Interviewer: What surface of the target does the binder cover?

Designer: A mostly helical face of a transposase IS200-like domain-containing protein from Bacteria candidate phyla, with hydrophobic patches among polar and charged side chains. All structures and binding effects here are computed predictions, not experimental findings.

Interviewer: The target sequence is: MSIRLKDWDYSHNWYYFVTICTGDKKPSFGNIANERMKLSPHGLLAQQCWAEIPFHFPFVVLDEFVIMPDHVHGIVIIDHSNGQGNGNCRDVAVQRPYNGLAETMSAISPKAGSLSVVIRSYKSVVTKMIGIADTHAHFSWQPRFFDRIIRNERELDAVRAYIRNNPLKWKLDRDHPDNIEF

The starting design, a 71-residue minibinder, is: DEEEAEMKRAIRRALRAIIRYVYAKFISSNDDDDDDDDDDDDDDDDDDKALKKAVRTALKQLVKLQEAEDD

This is the structural model for those sequences.
Amino acid sequence: MSIRLKDWDYSHNWYYFVTICTGDKKPSFGNIANERMKLSPHGLLAQQCWAEIPFHFPFVVLDEFVIMPDHVHGIVIIDHSNGQGNGNCRDVAVQRPYNGLAETMSAISPKAGSLSVVIRSYKSVVTKMIGIADTHAHFSWQPRFFDRIIRNERELDAVRAYIRNNPLKWKLDRDHPDNIEF
Amino acid sequence: DEEEAEMKRAIRRALRAIIRYVYAKFISSNDDDDDDDDDDDDDDDDDDKALKKAVRTALKQLVKLQEAEDD
């Protein structure tokens, strides 16, 4: 099987592993029973709002995700090709940034702000929907989110497996997203 | 059995429509430069009450269906 790494970076697609945590790690979205996630009403809303992201952000494609009791994991794919409309963006995909190019990359880089806008909107809509559904809810998110660029197909497969297996491992070791090792 | 499955789909479609409305309203509000916020939300009180009732009803039914499945 040939490696598809060039298809990965080919069209300015950026793959992000995202983790969004509830305030104080409260298990607002439900609980794990029989190694499966049992969604609360708030968890159902979090799941539905996640699935609707591409409708409102057409440059987003969703991959694996999971709603856990106190956090959400997901793979978000952002296609930056529509954002510019300025000729051939494929030359950007062949650039090899090192740390010295970070300032130049800020001027022409993939839109990290696009991911932030998408995730902030998702968090706001979930909070609004929970407030609509439960006027006495004390739901909150942590103020930020964790993200990590997935750089190749091996990392993508590892993150997909981690997400799929997260409910199974919930009681075993309580892994956090910043502890993922390949 | 098929009627229950169709009920689930109908409930989820209604909830999806509400979520899309909220996304659109939220995104539209963020694009406006106007920070004057003392009038717009109050003009839609009847719509807000209908929205709240629809969401609460849909969620209660989905939770009940989920609990029946767990048995």

Each variant builds on the baseline, the best design so far. How do Leu15Ala, Arg16Phe, Arg20Leu and Tyr23Gln together affect the favourability of binding?

Designer: Predicted favourability falls sharply, and the variant cannot be placed reliably. In the baseline's first helix, Leu15 grazes the target, while Arg16, Arg20 and Tyr23 all touch target Glu52, Arg20 through a salt bridge. Removing both positive charges beside that carboxylate may hurt, but no mutation is isolated.

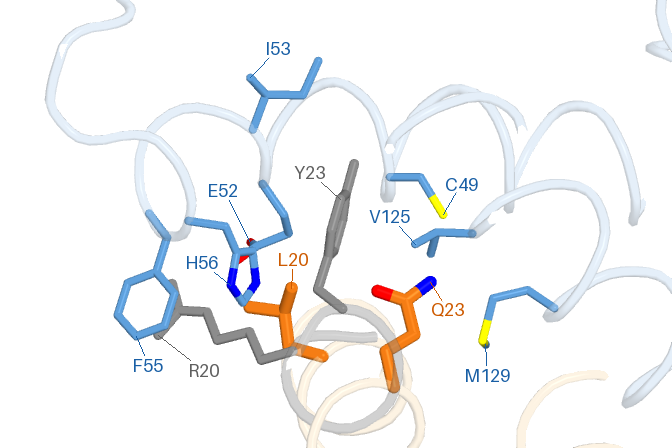
Tyr23Gln and Arg20Leu overlaid on the earlier pose near target Cys49, Glu52 and His56, with old side chains gray, new ones orange and target residues blue. Throughout, dashed lines are the polar contacts of just the one model drawn; some don't hold up in repeat predictions, and the text doesn't count them.

Interviewer: Is the variant with Leu15Met, Ile19Glu, Leu59Phe and Val63Met an upgrade or a downgrade?

Designer: A large predicted downgrade, with no dependable pose. Binder Ile19 normally nestles among target Gln48, Cys49, Glu52 and Met129, so a glutamate could bury charge beside another acid. The third helix also changes where it meets target Leu45 and Pro41, which leaves the cause uncertain.

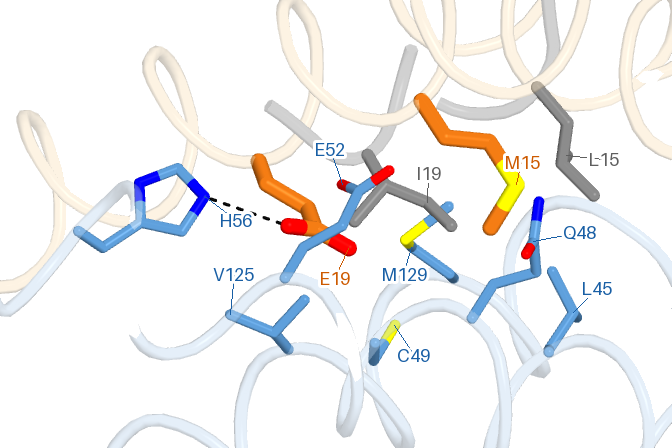
Ile19Glu and Leu15Met near target Leu45, Gln48, Glu52 and Met129.

Interviewer: Does Ile18Val loosen the binder's hold?

Designer: No, the modelled hold is about the same. Both side chains rest against target Met129, so the extra carbon seems dispensable. The baseline keeps isoleucine.

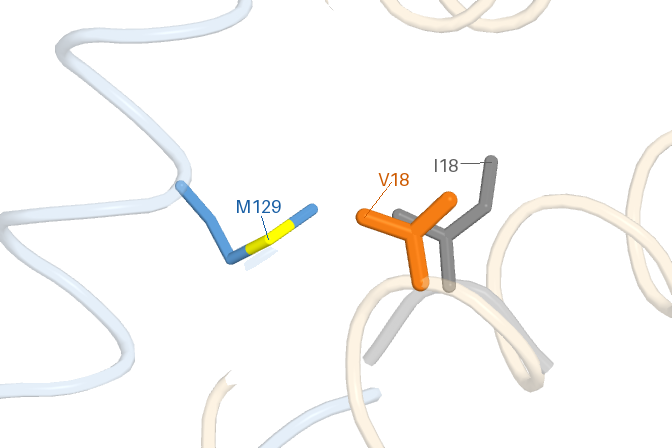
Ile18Val beside target Met129.

Interviewer: Does the Arg20Trp variant lose affinity?

Designer: Yes, predicted affinity drops steeply, and the placement becomes unreliable. Binder Arg20 lies along target Phe55 and His56 and forms a salt bridge with Glu52. A rigid, neutral indole cannot supply that charge and may fit poorly. Here one mutation accounts for the whole loss.

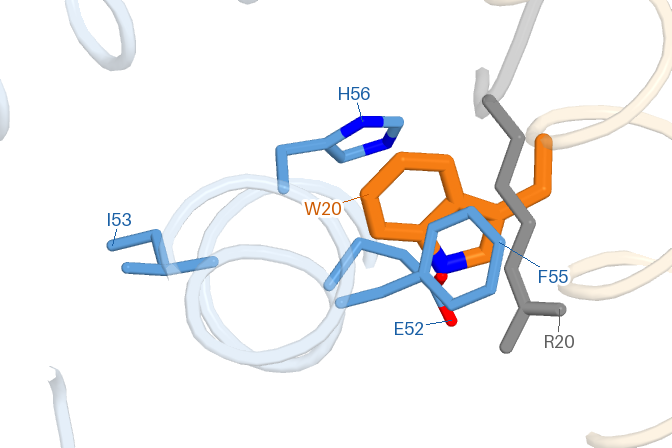
Arg20Trp overlaid on the earlier pose near target Glu52, Phe55 and His56.

Interviewer: With Val22Pro, Ile27Leu, Leu51Phe and Leu59Val, does it bind worse than the baseline?

Designer: Yes, it is predicted to bind worse, and its pose is uncertain. Proline could disrupt the first helix where Val22 meets target Val125, Lys128 and Met129. The other mutations alter residues touching target His56, Ile132 and Leu45, and could also contribute.

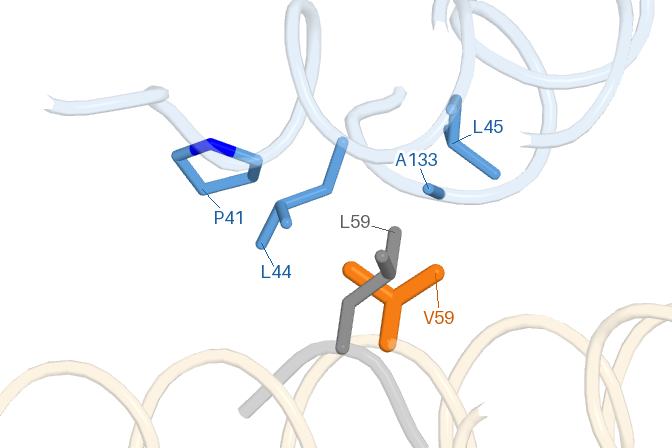
Leu59Val near target Pro41, Leu44 and Leu45.

Interviewer: Which way does Val22Arg shift affinity?

Designer: Neither way; predicted affinity is about unchanged. The arginine keeps contact with target Val125 and Lys128 but leaves Met129, and its charge sits near that lysine's. Binder Tyr23 now reaches target Ser121, perhaps compensating. Valine stays.

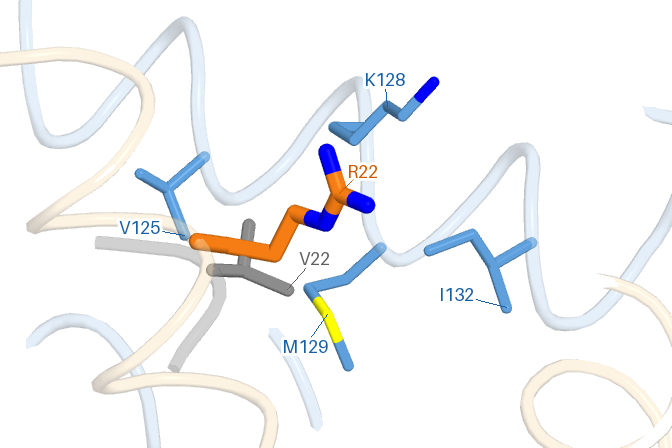
Val22Arg near target Val125, Lys128 and Met129.

Interviewer: What do Phe26Val and Lys52Arg do to the favourability of binding?

Designer: It goes up in the prediction, and both enter the baseline. Phe26 touched target Ser124 and Val125; valine adds Ser121 and Lys128. Binder Arg52 lies against target Ile132 as the lysine did. Binder Arg56 gains a hydrogen bond to the backbone of target Ala133, and binder Leu59 reaches target Leu44. The helices may sit more snugly, though neither mutation can take sole credit.

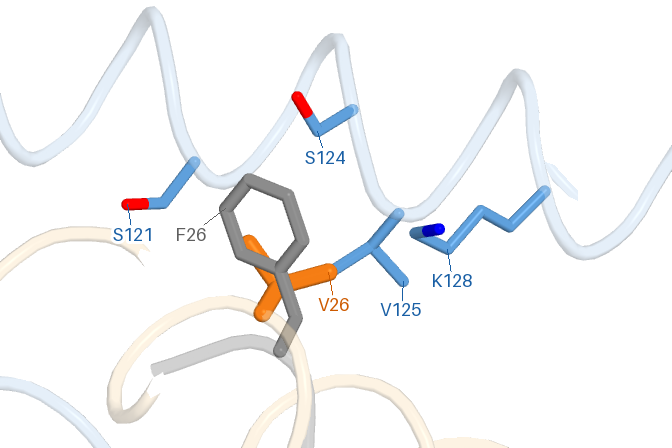
Phe26Val near target Ser121, Ser124, Val125 and Lys128.

Interviewer: Is Asp35Glu an upgrade or a downgrade?

Designer: A sideways move in the model, so it is not kept. Neither acid makes lasting target contact from the second helix. Binder Leu51 picks up target Ile132, without evident benefit.

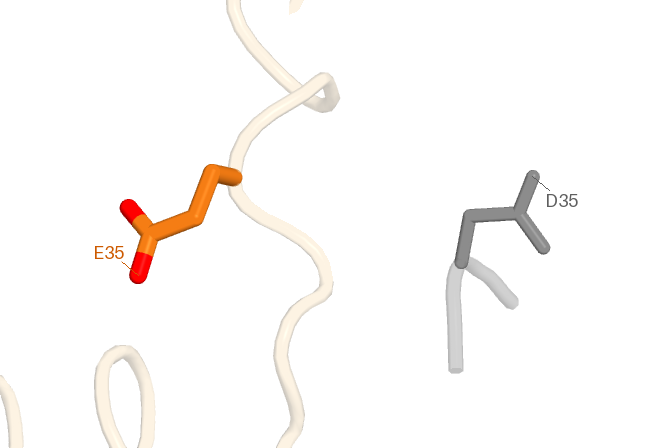
Asp35Glu, with the old binder overlaid on the new pose and no target residue close enough to draw.

Interviewer: Do Arg20Gln, Asp31Met, Arg52Leu and Val55Thr reduce the hold?

Designer: Yes, the computed hold weakens. Binder Gln20 trades the salt bridge with target Glu52 for a hydrogen bond. Binder Thr55 keeps target Ile132 but loses Met129 and Ala133, which valine covered. Either could matter, since one removes charge and the other puts a hydroxyl on a greasy patch. Binder Leu52 still touches target Ile132, and position 31 stays clear of the target.

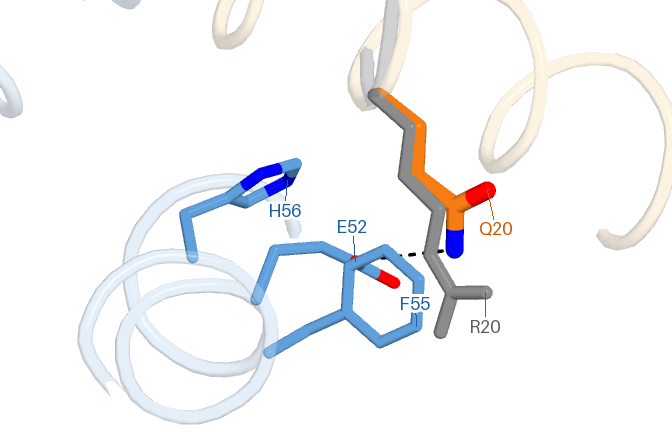
Arg20Gln near target Glu52, Phe55 and His56.

Interviewer: Does the variant with Arg12Ser and Tyr23His lose affinity?

Designer: No, predicted affinity is preserved, though the baseline stays. Position 12 only brushes target Gln48 either way. Tyr23 hydrogen-bonded to the backbone of target Cys49 and touched Glu52 and Tyr122. Histidine gives those up, stays against target His56 and Val125, and hydrogen-bonds to His56 and Ser121. The new polar contacts may offset the lost packing.

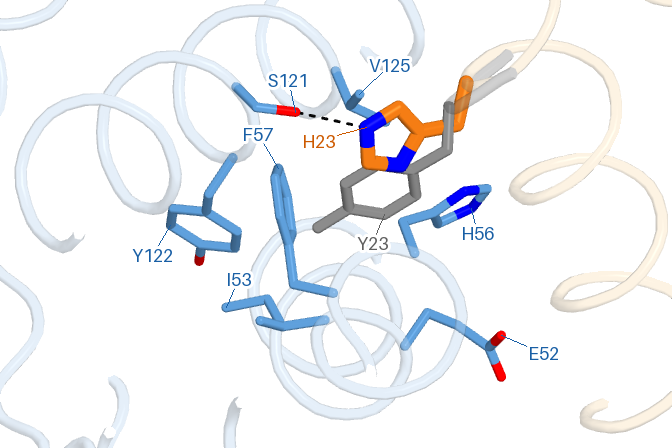
Tyr23His near target His56, Ser121, Tyr122 and Val125.

Interviewer: Is it a worse binder after Asp31Gln, Leu59Tyr, Val63Tyr and Gln66Glu?

Designer: Yes, the model has it binding worse. Binder Tyr59 reaches target His42 and Ala133 but leaves Leu44, while Tyr63 stays on target Pro41. Binder Gln66 donated a hydrogen bond to the backbone of target Leu39; glutamate cannot, and loses steady contact. Binder Arg56 also loses its backbone bond, and position 31 remains away from the target. Lost hydrogen bonds or added bulk could be responsible.

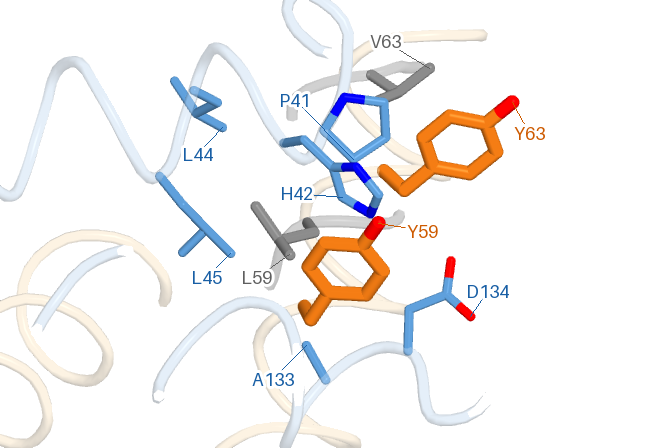
Leu59Tyr and Val63Tyr near target Pro41, His42, Leu44 and Leu45.

Interviewer: In which direction does Val55Trp move affinity?

Designer: Downward; affinity likely drops. The tryptophan keeps valine's partners, target Met129, Ile132 and Ala133, adds Leu45 and hydrogen-bonds to the Met129 backbone. Meanwhile, binder Leu62 replaces Leu59 against target Leu44. The ring may be nudging the third helix out of its best fit, despite the extra contacts.

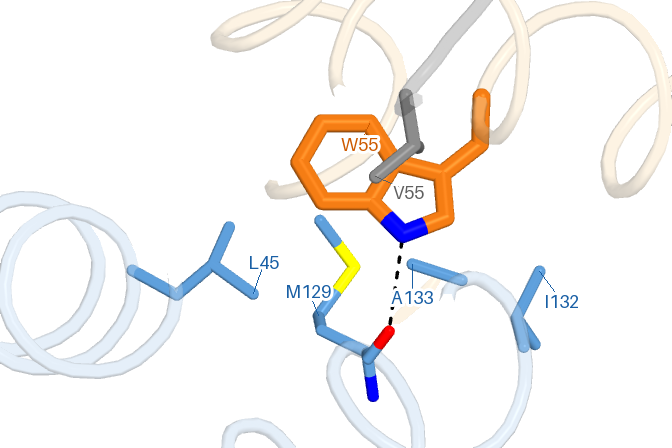
Val55Trp near target Leu45, Met129, Ile132 and Ala133.

Interviewer: How do Val22Ile and Val26Leu affect the favourability of binding?

Designer: It is essentially unaffected in the prediction. Binder Ile22 extends to target Ile132, while Leu26 loses target Ser121 and Lys128. These changes may cancel, or both may be minor. Both valines stay.

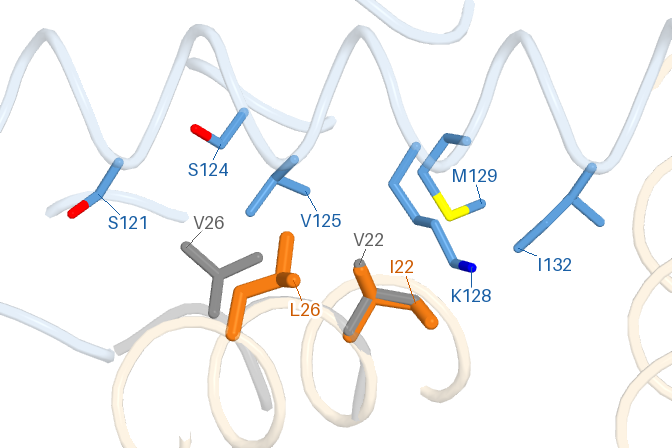
Val22Ile and Val26Leu near target Ser121, Val125, Lys128 and Ile132.

Interviewer: Is Arg56Gln an upgrade or a downgrade?

Designer: Neither, as modelled. Glutamine still rests on target Ala133 but lacks arginine's hydrogen bond to its backbone, suggesting that bond contributes little. Arginine remains.

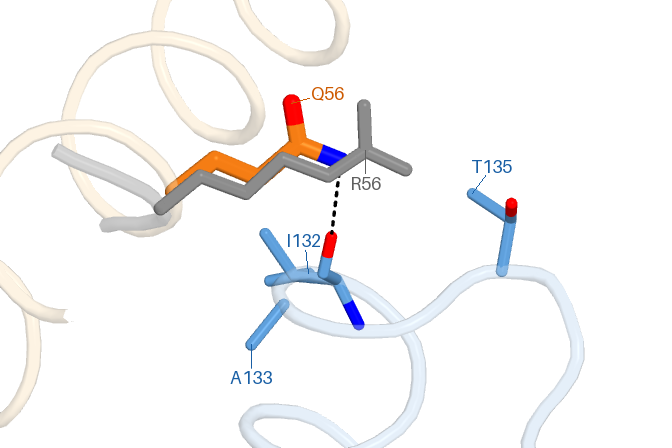
Arg56Gln near target Ile132, Ala133 and Thr135.

Interviewer: Does Arg12Glu weaken the hold?

Designer: No, the predicted hold becomes firmer, and this is the new baseline. Both residues only skim target Gln48. Binder Leu51 gains target Ile132, but that also happened with Asp35Glu, so the contacts don't explain the improvement. Glutamate might steady the first helix by pairing with binder Arg16 one turn away.

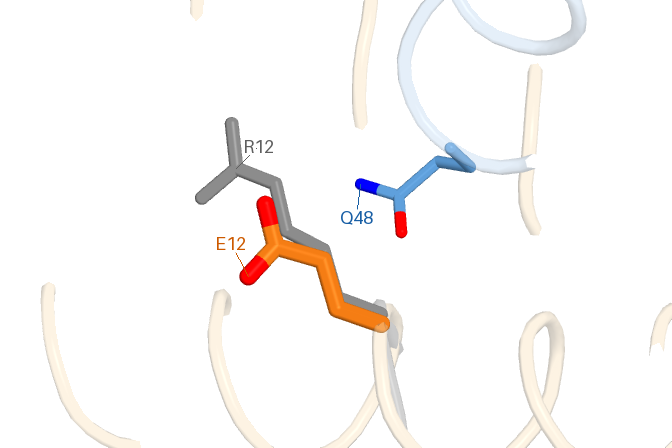
Arg12Glu beside target Gln48.

Interviewer: Does the variant with Tyr23Arg, Asp34Ala, Asp41Ile and Asp48Ile lose affinity?

Designer: No, it gains predicted affinity and becomes the baseline. Like histidine, Arg23 exchanges tyrosine's bond to the target Cys49 backbone for hydrogen bonds to His56 and Ser121. The replaced aspartates had no lasting target contact. Now binder Ile41, in a loop, lies against target Lys128 and Gly131, while Ala34 and Ile48 graze target Ser124 and Ile132 respectively.

The pose shifts too: binder Glu12 and Leu15 engage target Gln48, while Arg20, Val22 and Val26 shed some contacts. Swapping acids for nonpolar residues may let the middle segment settle against the target, but the credit belongs to the group.

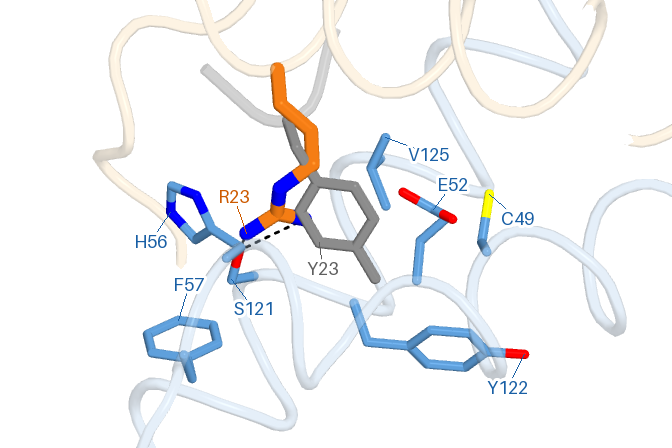
Tyr23Arg near target Cys49, His56, Ser121 and Val125.

Interviewer: After Ala34Leu, Arg52Leu, Gln66Glu and Glu67Asp, does it bind worse than the baseline?

Designer: Yes, it is predicted to bind far worse, with no trustworthy placement. In the baseline, binder Arg52 and Gln66 hydrogen-bond to the backbones of target Ile132 and Leu39, and neither replacement side chain can donate such a bond. Binder Ala34 and Glu67 make only glancing contact. Arg52Leu and Gln66Glu each appeared in an earlier weaker variant, but never alone, so they remain suspects.

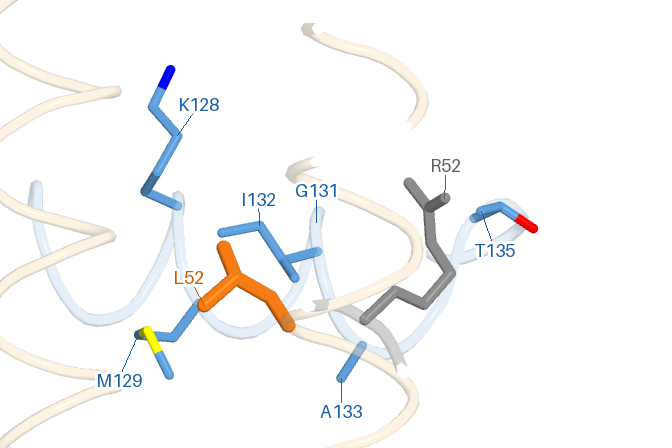
Arg52Leu overlaid on the earlier pose near target Ile132, Ala133 and Thr135.

Interviewer: Which design is best overall?

Designer: The one carrying Arg12Glu, Tyr23Arg, Phe26Val, Asp34Ala, Asp41Ile, Asp48Ile and Lys52Arg. It is predicted to bind far better than the start, with a confidently modelled interface.

Its sequence is: DEEEAEMKRAIERALRAIIRYVRAKVISSNDDDADDDDDDIDDDDDDIKALRKAVRTALKQLVKLQEAEDD

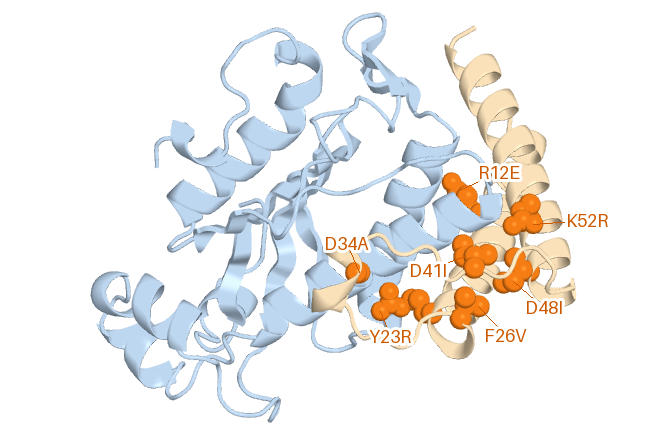
The final complex, with the target pale blue, the binder pale orange and side chains that differ from the start as orange spheres.

Interviewer: What does this target want from a binder?

Designer: On the first helix, the predictions favor arginine at binder positions 16 and 20 facing target Glu52, with the clearest evidence at 20. They favor glutamate at 12, and a hydrogen-bonding residue at 23 that reaches target His56 and Ser121. Compact hydrophobic residues at binder 18, 19, 22 and 26 cover the area around target Met129 and Lys128, with some latitude at 18, 22 and 26.

On the third helix, they favor valine at 55 and aliphatic residues at 51, 59, 62 and 63, over the surface from target Ile132 to Leu45 and Pro41. Binder Arg52 and Gln66 supply hydrogen bonds to the target backbone. In the middle segment, the best design combines Ile41 with salt bridges from binder Asp35 and Asp40 to target Lys123 and Lys128 respectively.

The predictions argue most directly against tryptophan at binder 20 or 55. On evidence from combined mutations only, they also discourage acids at 19 or 66, proline at 22, leucine at 52 and aromatic rings at 59.